The surface this binder covers lies on a serine hydrolase domain-containing protein from Zymoseptoria. It takes in the target's C-terminal helix, a neighbouring strand and nearby loops, and mixes nonpolar side chains with charged ones.

Target sequence: MKLLCLHGVGGNAQMFEAQTNQITSVLKSYGHEFDFYDGAMDCEPPDDRIKQIYPPPYLAFYKSPIPEDVADAVDLIESIIEDEGPFDGILGFSQGCCVATSLMFERQKANTKPPFRFGVFIGASLPFNADDLSGKEVWEDIAASGKDPRSEFAGELELLQSGKEFILNNPDTVNEPVWLRRYHSLTTPAVKLQIPILHVMGSADPYVRQARTLASMHENAYDRLVIEHAGAHEVPRDAATNNKIAKHMLVMMGML

Starting design, a helical minibinder of 63 residues: MNMEDKLRALDKESLRRILEHLGRADLFDEDSSQDTMVADLLEVAEANESAVISAYVRVVADR

Predicted complex (target, then binder):
Amino acid sequence: MKLLCLHGVGGNAQMFEAQTNQITSVLKSYGHEFDFYDGAMDCEPPDDRIKQIYPPPYLAFYKSPIPEDVADAVDLIESIIEDEGPFDGILGFSQGCCVATSLMFERQKANTKPPFRFGVFIGASLPFNADDLSGKEVWEDIAASGKDPRSEFAGELELLQSGKEFILNNPDTVNEPVWLRRYHSLTTPAVKLQIPILHVMGSADPYVRQARTLASMHENAYDRLVIEHAGAHEVPRDAATNNKIAKHMLVMMGML
Amino acid sequence: MNMEDKLRALDKESLRRILEHLGRADLFDEDSSQDTMVADLLEVAEANESAVISAYVRVVADR
């Protein structure tokens, strides 16, 4: 099987290949292939440690989750699939998971064939909608009904506010709350994850609650596969976690 | 089919655990055959393939 591989903010194709090598080396021994692609936008390295270890470029699929930039990122992935596909699966980290999921939900809304048969998401967060009207429409409908939207979204606001810093710099280049542009069960109840996805989460990741929320967006509550590790917002580095991921991937892919 | 072959390779206890993870303990009892439980899982997969694959992975990969 052939997997599309998408890095997170401040990464690149070569960096993500190195970070995932403990997993991908096992899967390659079974004849599977992994194609790593660069995001189209320059950004700052995520921290000084990455800058010291990995040479430039430091890339993103989008720098801010504005509708145009999300659409451009999705269009880039569509172009990669057109030129180098088909791909059987998606392997993503952080923003790479978000762009892949945005594509999956866009195809689902358009009633077109899913781009992937399965996925592996590492440190995922809730994806952004290139068409940002749905969350705004739900907010406005609640307000028009005489209810306080802040009360209806109280739990979601708390969850999403804890992750508002995950966006590259400052998302305040738009006049509306950034979280209204995320796909979410409350704002976009019609979208579901329709393929088996292995969700890899760090229990010390500041954004782990978004990863759990995304994993709950499968069609059935029993559809999610979760591997937790003790790490933060990172590709796990310990052999035990990487071996568990590789084993789950082999078992999942064997069913397809 | 890969799914059918993989399910047929499992013992009844593993098939029972898959059906339980799917919330479908209603489909079997102590008298159900392995063949019947495979057929039940394949029917569930017609409606939701992703769920059956995920439940299979939970049972098989955690061994």

All structures and effects on binding described here come from structure prediction, and none from laboratory measurement.

Each variant is made from, and compared with, the working design, meaning the best so far. Residues numbered up to 63 belong to the binder, and higher numbers to the target.

## Variant 1

What follows from changing Lys6 to Gly, Leu7 to Asp, Ala61 to Leu and Asp62 to Gln?

Prediction: Binding is predicted to weaken greatly. Originally, Lys6 rests against the target's Gly254 and Met255, Ala61 meets His248 and Val251, and Asp62 hydrogen-bonds to His248. The variant cannot be placed reliably. Glycine and aspartate may unsettle the binder's first helix, but no replacement is isolated.

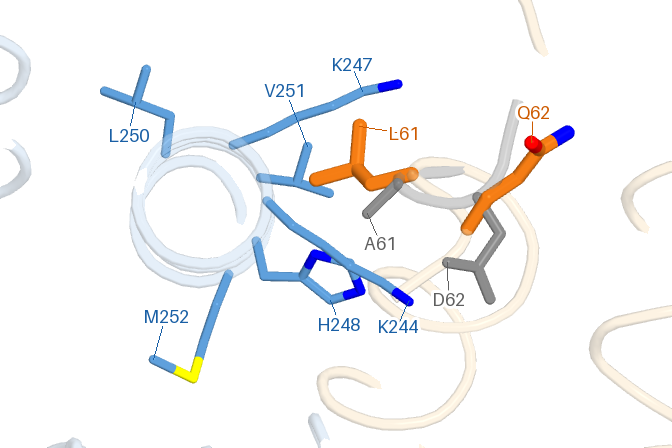
Ala61 to Leu and Asp62 to Gln, overlaid on the working design's pose near Lys247, His248 and Val251, with old side chains gray, new ones orange and target residues blue. Here and below, any dashes link polar atoms that lie close in one sampled model; a bond that most other predictions lack is treated as absent in the text.

## Variant 2

How does the complex respond to Met3 to Arg, Ser50 to Arg, Ile53 to Lys and Arg58 to Leu?

Prediction: The set is predicted to destabilize it severely, leaving no dependable binding geometry. Met3 and Ile53 normally touch the target's Met255, while Ser50 and Arg58 hydrogen-bond to its backbone. Putting charges against nonpolar surface is one plausible cost.

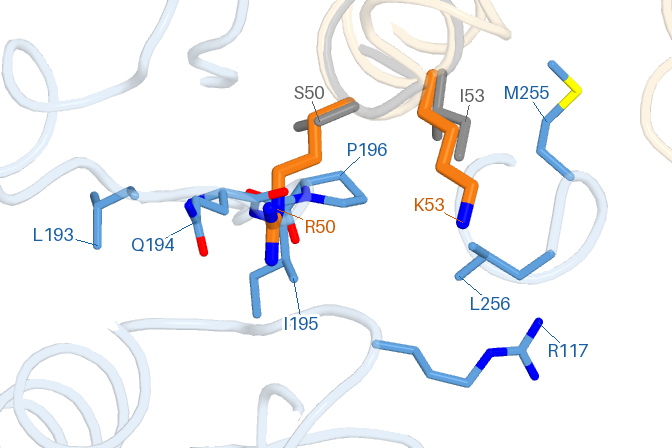
Ser50 to Arg and Ile53 to Lys, overlaid on the working design's pose near Ile195, Pro196 and Met255.

## Variant 3

What does Tyr56 to Met do alone?

Prediction: It is predicted to weaken binding sharply. Tyr56, in the binder's fourth helix, lies against the target's Val251 and Met255; with methionine, the binder's position becomes uncertain. A flexible chain, although nonpolar, probably cannot stand in for the broad, rigid ring.

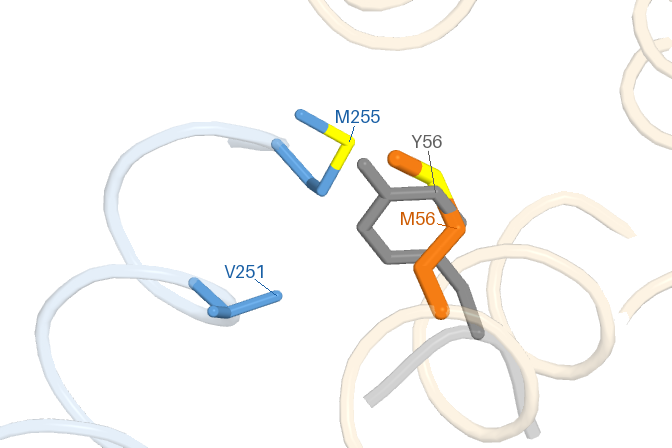
Tyr56 to Met beside the target's Val251 and Met255.

## Variant 4

And Val57 to Tyr, one position along?

Prediction: A large destabilization of the complex is predicted. Val57 nestles among the target's Leu225, His248, Val251 and Met252, where strand meets helix. No convincing arrangement emerges with tyrosine, which suggests that the space is too small for its ring.

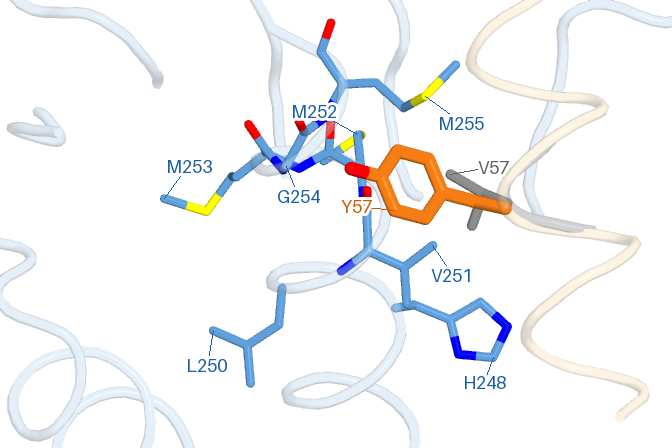
Val57 to Tyr, overlaid on the working design's pose near His248, Val251 and Met252.

## Variant 5

What comes of Asn2 to Tyr, Gly23 to Ile, Ile53 to Val and Val60 to Ile?

Prediction: Together they are predicted to weaken binding considerably. Position 2 loses its hydrogen bond to the backbone of the target's Leu256, and position 23 its faint touch on Tyr222. Val53 exchanges Pro196 for Met252, while Ile60 still meets Val251. New contacts from Ala51 and Ser54 to Tyr222 apparently do not offset these changes and the packing lost at Gly254, Ile195 and Asp223.

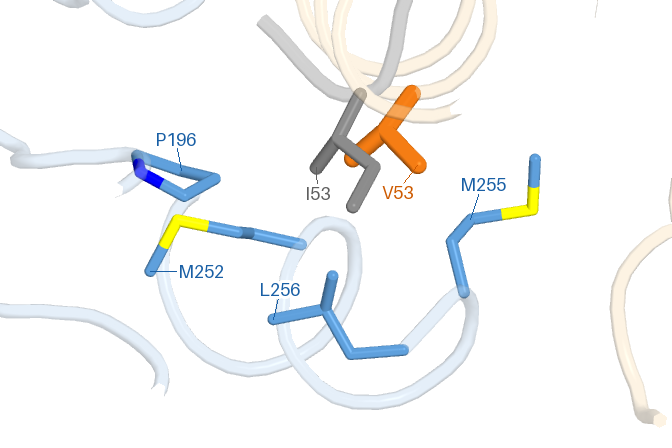
Ile53 to Val among the target's Pro196, Met252, Met255 and Leu256.

## Variant 6

Suppose the fourth helix takes Ser50 to Tyr, Ala51 to His, Ile53 to Phe and Ser54 to Phe: what then?

Prediction: These rings are predicted to destabilize the complex greatly, and no trustworthy placement results. The replaced serines hydrogen-bond to the target's backbone at Ile195 and Asp223. Such close approach may leave little room for so much added bulk.

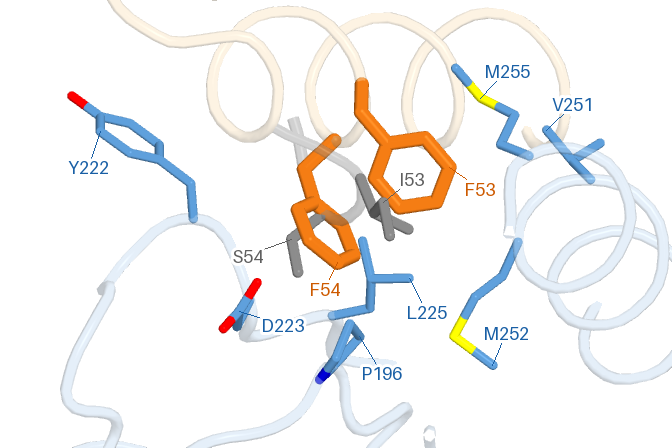
Ser54 to Phe and Ile53 to Phe near the target's Pro196, Asp223 and Leu225.

## Variant 7

How much does Ser50 to Asn matter?

Prediction: This one replacement is predicted to weaken binding greatly. Serine touches the target's Ile195 and hydrogen-bonds to its backbone. Asparagine bonds to the backbone of Gln194 instead and leans on Pro196 and Asp223. The longer polar group may sit less well against this loop, though the contacts hardly explain so large an effect.

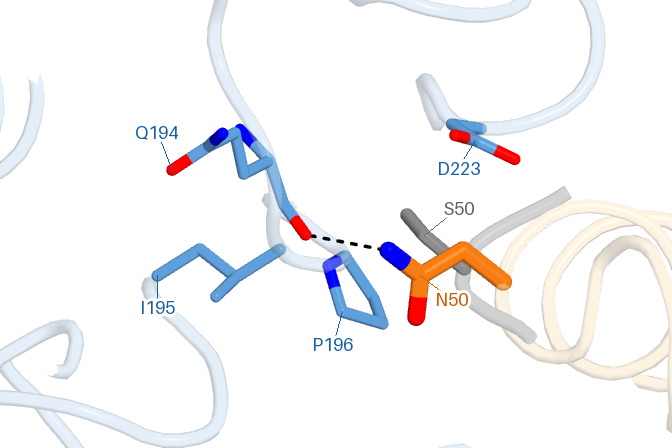
Ser50 to Asn with the target's Gln194, Ile195, Pro196 and Asp223.

## Variant 8

Where do Asn2 to Val, Ser50 to Gln, Ala51 to Arg and Ser54 to Tyr lead?

Prediction: The complex is predicted to be strongly destabilized, with its geometry unresolved. The side chains that hydrogen-bond to the target's backbone at Leu256, Ile195 and Asp223 are all replaced. Lost bonds and crowding could both contribute.

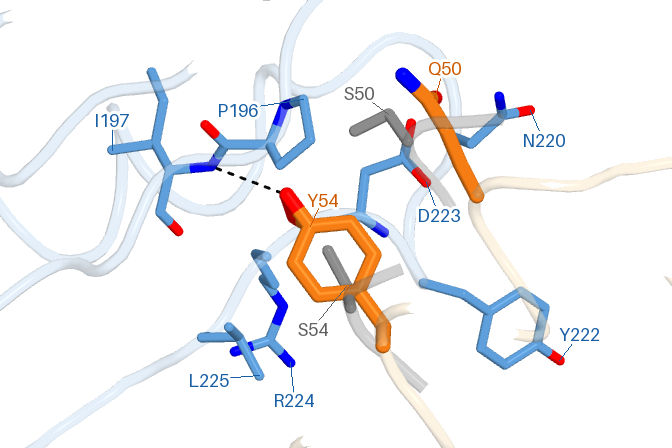
Ser54 to Tyr and Ser50 to Gln near the target's Pro196, Tyr222 and Asp223.

## Variant 9

What about Met3 to Ile, Leu22 to Phe, Tyr56 to Phe and Arg58 to Lys?

Prediction: Much weaker binding is predicted, conservative as the replacements look. Phe56 keeps the contacts with the target's Val251 and Met255, but Ile3 only grazes Met255, and Lys58 meets Leu225 without arginine's hydrogen bond to the Arg224 backbone. The binder shifts, gaining contacts at Asn220 and Tyr222 while losing others at Ile195, Pro196 and Gly254. Which replacement drives this is unclear.

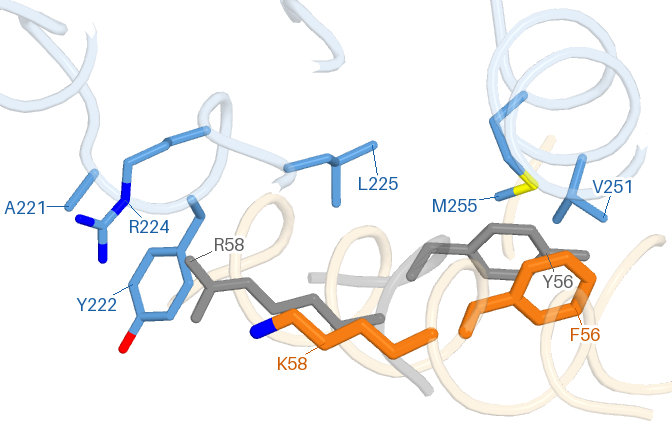
Arg58 to Lys and Tyr56 to Phe with the target's Arg224, Leu225, Val251 and Met255.

## Variant 10

How does the binder fare with Met3 to Val, Tyr56 to Trp, Val60 to Trp and Ala61 to Ser?

Prediction: The combination is predicted to destabilize the complex badly. All the original residues lie against the target's Val251 or Met255, and the variant finds no clear seat. Tryptophans one helical turn apart may be too bulky here.

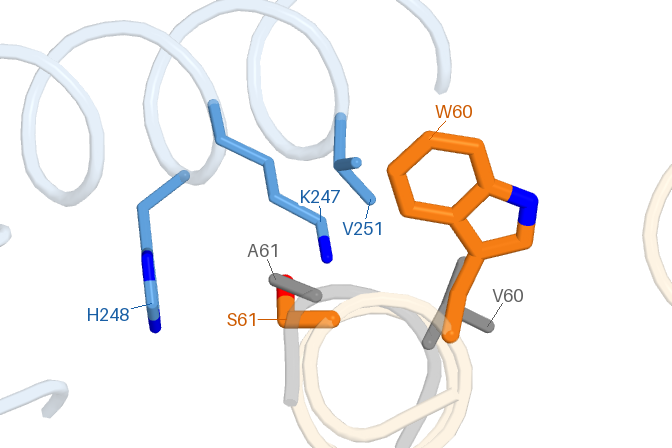
Ala61 to Ser and Val60 to Trp beside the target's Lys247, His248 and Val251.

## Variant 11

What is the effect of Asn2 to Gly, Ala51 to Val, Tyr56 to His and Val60 to Glu?

Prediction: Binding is predicted to weaken steeply, and the new contacts cannot be read with confidence. Tyr56 and Val60 both cover the target's Val251, a hydrocarbon side chain that probably suits polar histidine and charged glutamate poorly.

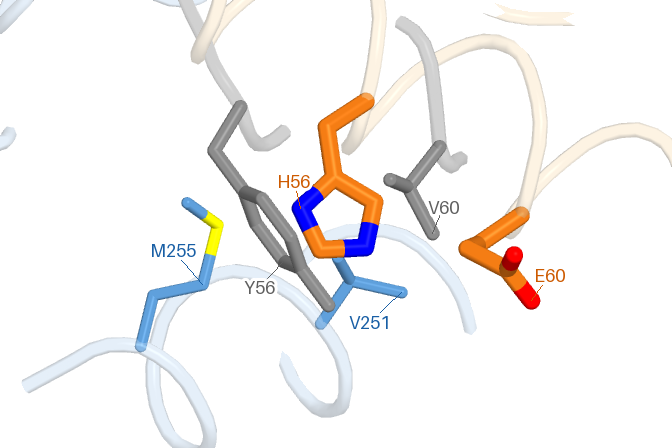
Tyr56 to His and Val60 to Glu near the target's Val251 and Met255.

## Variant 12

Which way do Asn2 to Met, Lys6 to Arg, Tyr56 to Phe and Ala61 to Glu move the complex?

Prediction: They are predicted to destabilize it substantially. Glutamate might seem a partner for the target's Lys247, but no reliable structure supports that pairing. Ala61 also touches Val251, where a charge could be costly, although the other replacements may matter as much.

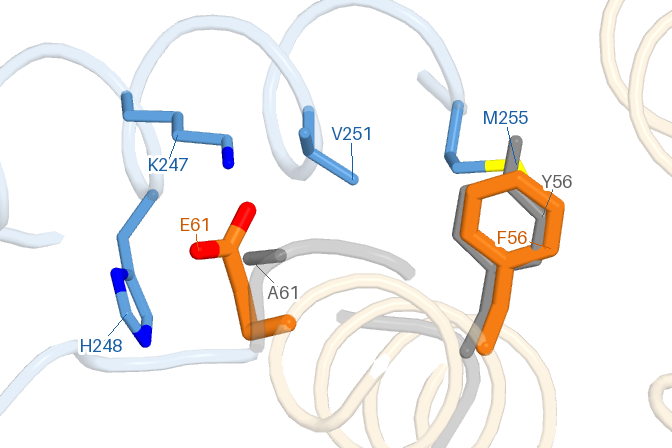
Ala61 to Glu and Tyr56 to Phe with the target's Lys247, His248, Val251 and Met255.

## Variant 13

What happens with His21 to Met, Gly23 to Phe, Tyr56 to Met and Ala61 to Leu?

Prediction: This group is predicted to weaken binding drastically, leaving the binder's placement in doubt. His21 and Gly23 only brush the target's Tyr222 beforehand. Tyr56 to Met, damaging alone, could account for the result, so little can be concluded about leucine at 61.

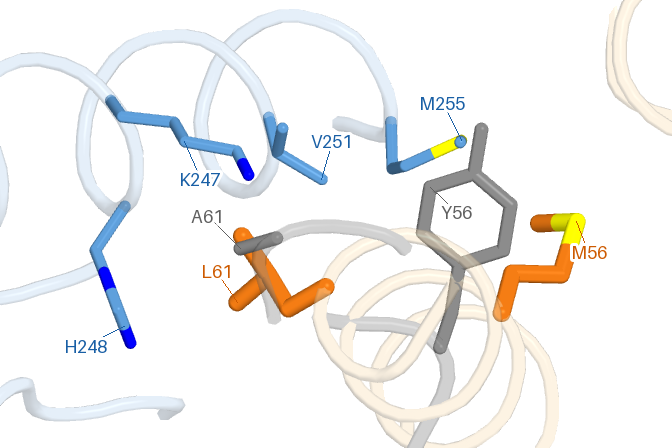
Ala61 to Leu and Tyr56 to Met near the target's His248, Val251 and Met255.

## Variant 14

What does Ala61 to Met do by itself?

Prediction: It is predicted to stabilize the complex, and this variant becomes the working design. Alanine touches the target's His248 and Val251, and its backbone hydrogen-bonds to Lys247. Methionine lacks that bond but packs against all of these residues. Elsewhere, Leu7 settles onto Met255 and Arg58 onto Tyr222. The long, flexible side chain plausibly covers surface that alanine cannot reach.

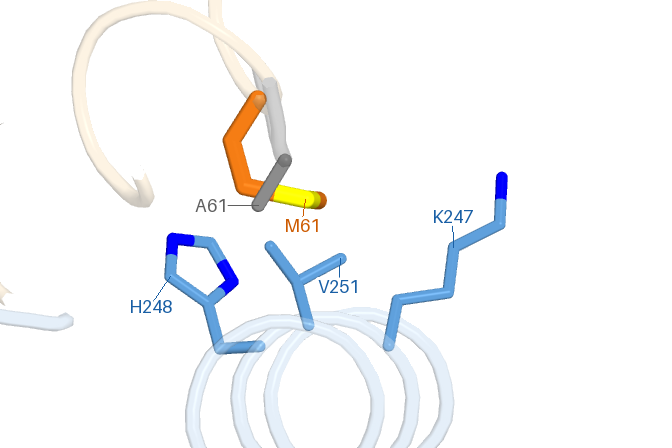
Ala61 to Met beside the target's Lys247, His248 and Val251.

## Variant 15

With Met61 in place, what results from Glu13 to Lys, Leu22 to Ala, Ser50 to Ala and Ile53 to Val?

Prediction: Binding is predicted to strengthen, and all four replacements join the working design. Ala50 gives up serine's hydrogen bond but lies against the target's Ile195 and Pro196. Val53 keeps Pro196, Met252 and Met255 while releasing Leu256. Lys13 makes no lasting target contact, and Ala22 only skims Ala221 and Tyr222.

The binder's first helix loses some packing, but its unchanged His21 now hydrogen-bonds to Asp223 through both backbone and side chain. Smaller side chains may allow this approach, though none can take the credit alone: Ile53 to Val also appears in variant 5, with the opposite outcome.

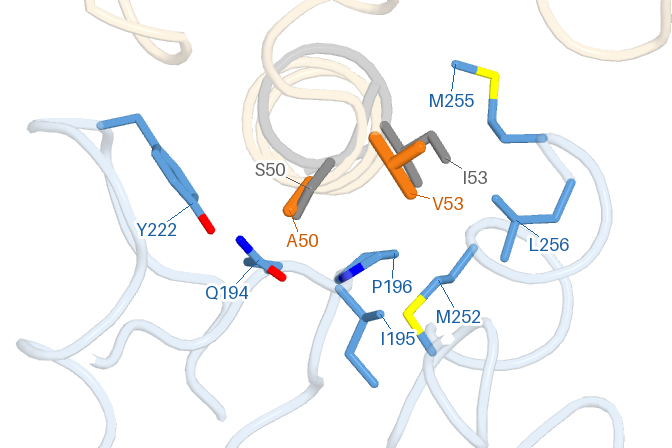
Ile53 to Val and Ser50 to Ala near the target's Ile195, Pro196, Met252 and Met255.

## Variant 16

How do Asn2 to Leu, Lys6 to Thr, Val52 to Leu and Arg58 to Tyr affect this working design?

Prediction: They are predicted to destabilize the complex greatly and are not kept. Thr6 still meets the target's Met255, and positions 2 and 52 contact little before or after. Tyr58, however, merely grazes Leu225, giving up arginine's contact with Asp223 and its bond to the Arg224 backbone. His21 also loses its hold on Asp223. These losses probably outweigh the contacts regained by Leu7 and Ser54.

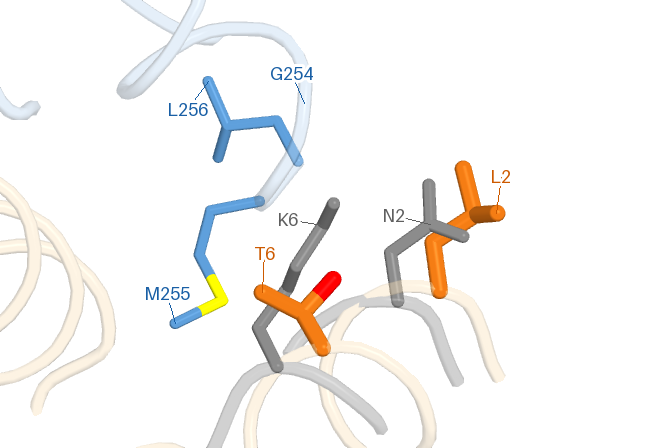
Lys6 to Thr and Asn2 to Leu beside the target's Gly254, Met255 and Leu256.

## The resulting design

The best design is variant 15, which carries Glu13 to Lys, Leu22 to Ala, Ser50 to Ala, Ile53 to Val and Ala61 to Met. Together these are predicted to strengthen binding greatly over the start.

Final sequence: MNMEDKLRALDKKSLRRILEHAGRADLFDEDSSQDTMVADLLEVAEANEAAVVSAYVRVVMDR

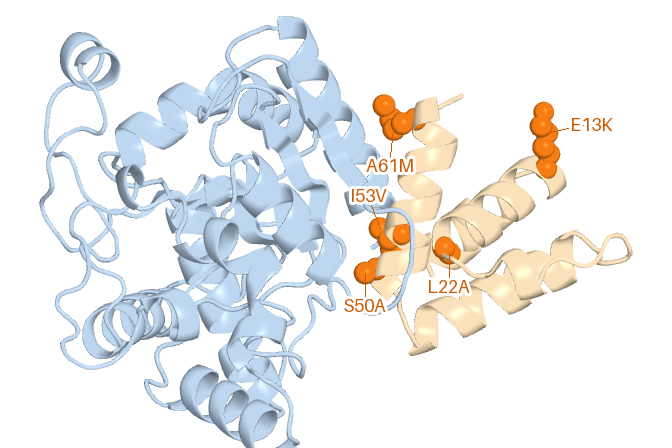
The whole final complex, with the target pale blue, the binder pale orange and side chains that differ from the start as orange spheres.

## What does this target want?

The predictions favor a binder whose fourth helix presents a closely fitted, mostly nonpolar face. That means tyrosine at 56 over the target's Val251 and Met255, compact valines at 53, 57 and 60, and a small residue at 50 against Ile195 and Pro196. Methionine at 61, reaching along Lys247 and His248, is the only replacement with a predicted gain in isolation.

Around that face, the favored design covers Met255 with Met3 and Lys6, rests small Ala51 and Ser54 on Tyr222, and holds the target's loop through hydrogen bonds from His21 to Asp223 and from Arg58 to the Arg224 backbone.

The predictions most clearly disfavor methionine at 56, tyrosine at 57 and asparagine at 50. More tentatively, because these replacements come in groups, they argue against charges facing the nonpolar patch, large rings at 50, 53, 54 or 60, and giving up Arg58.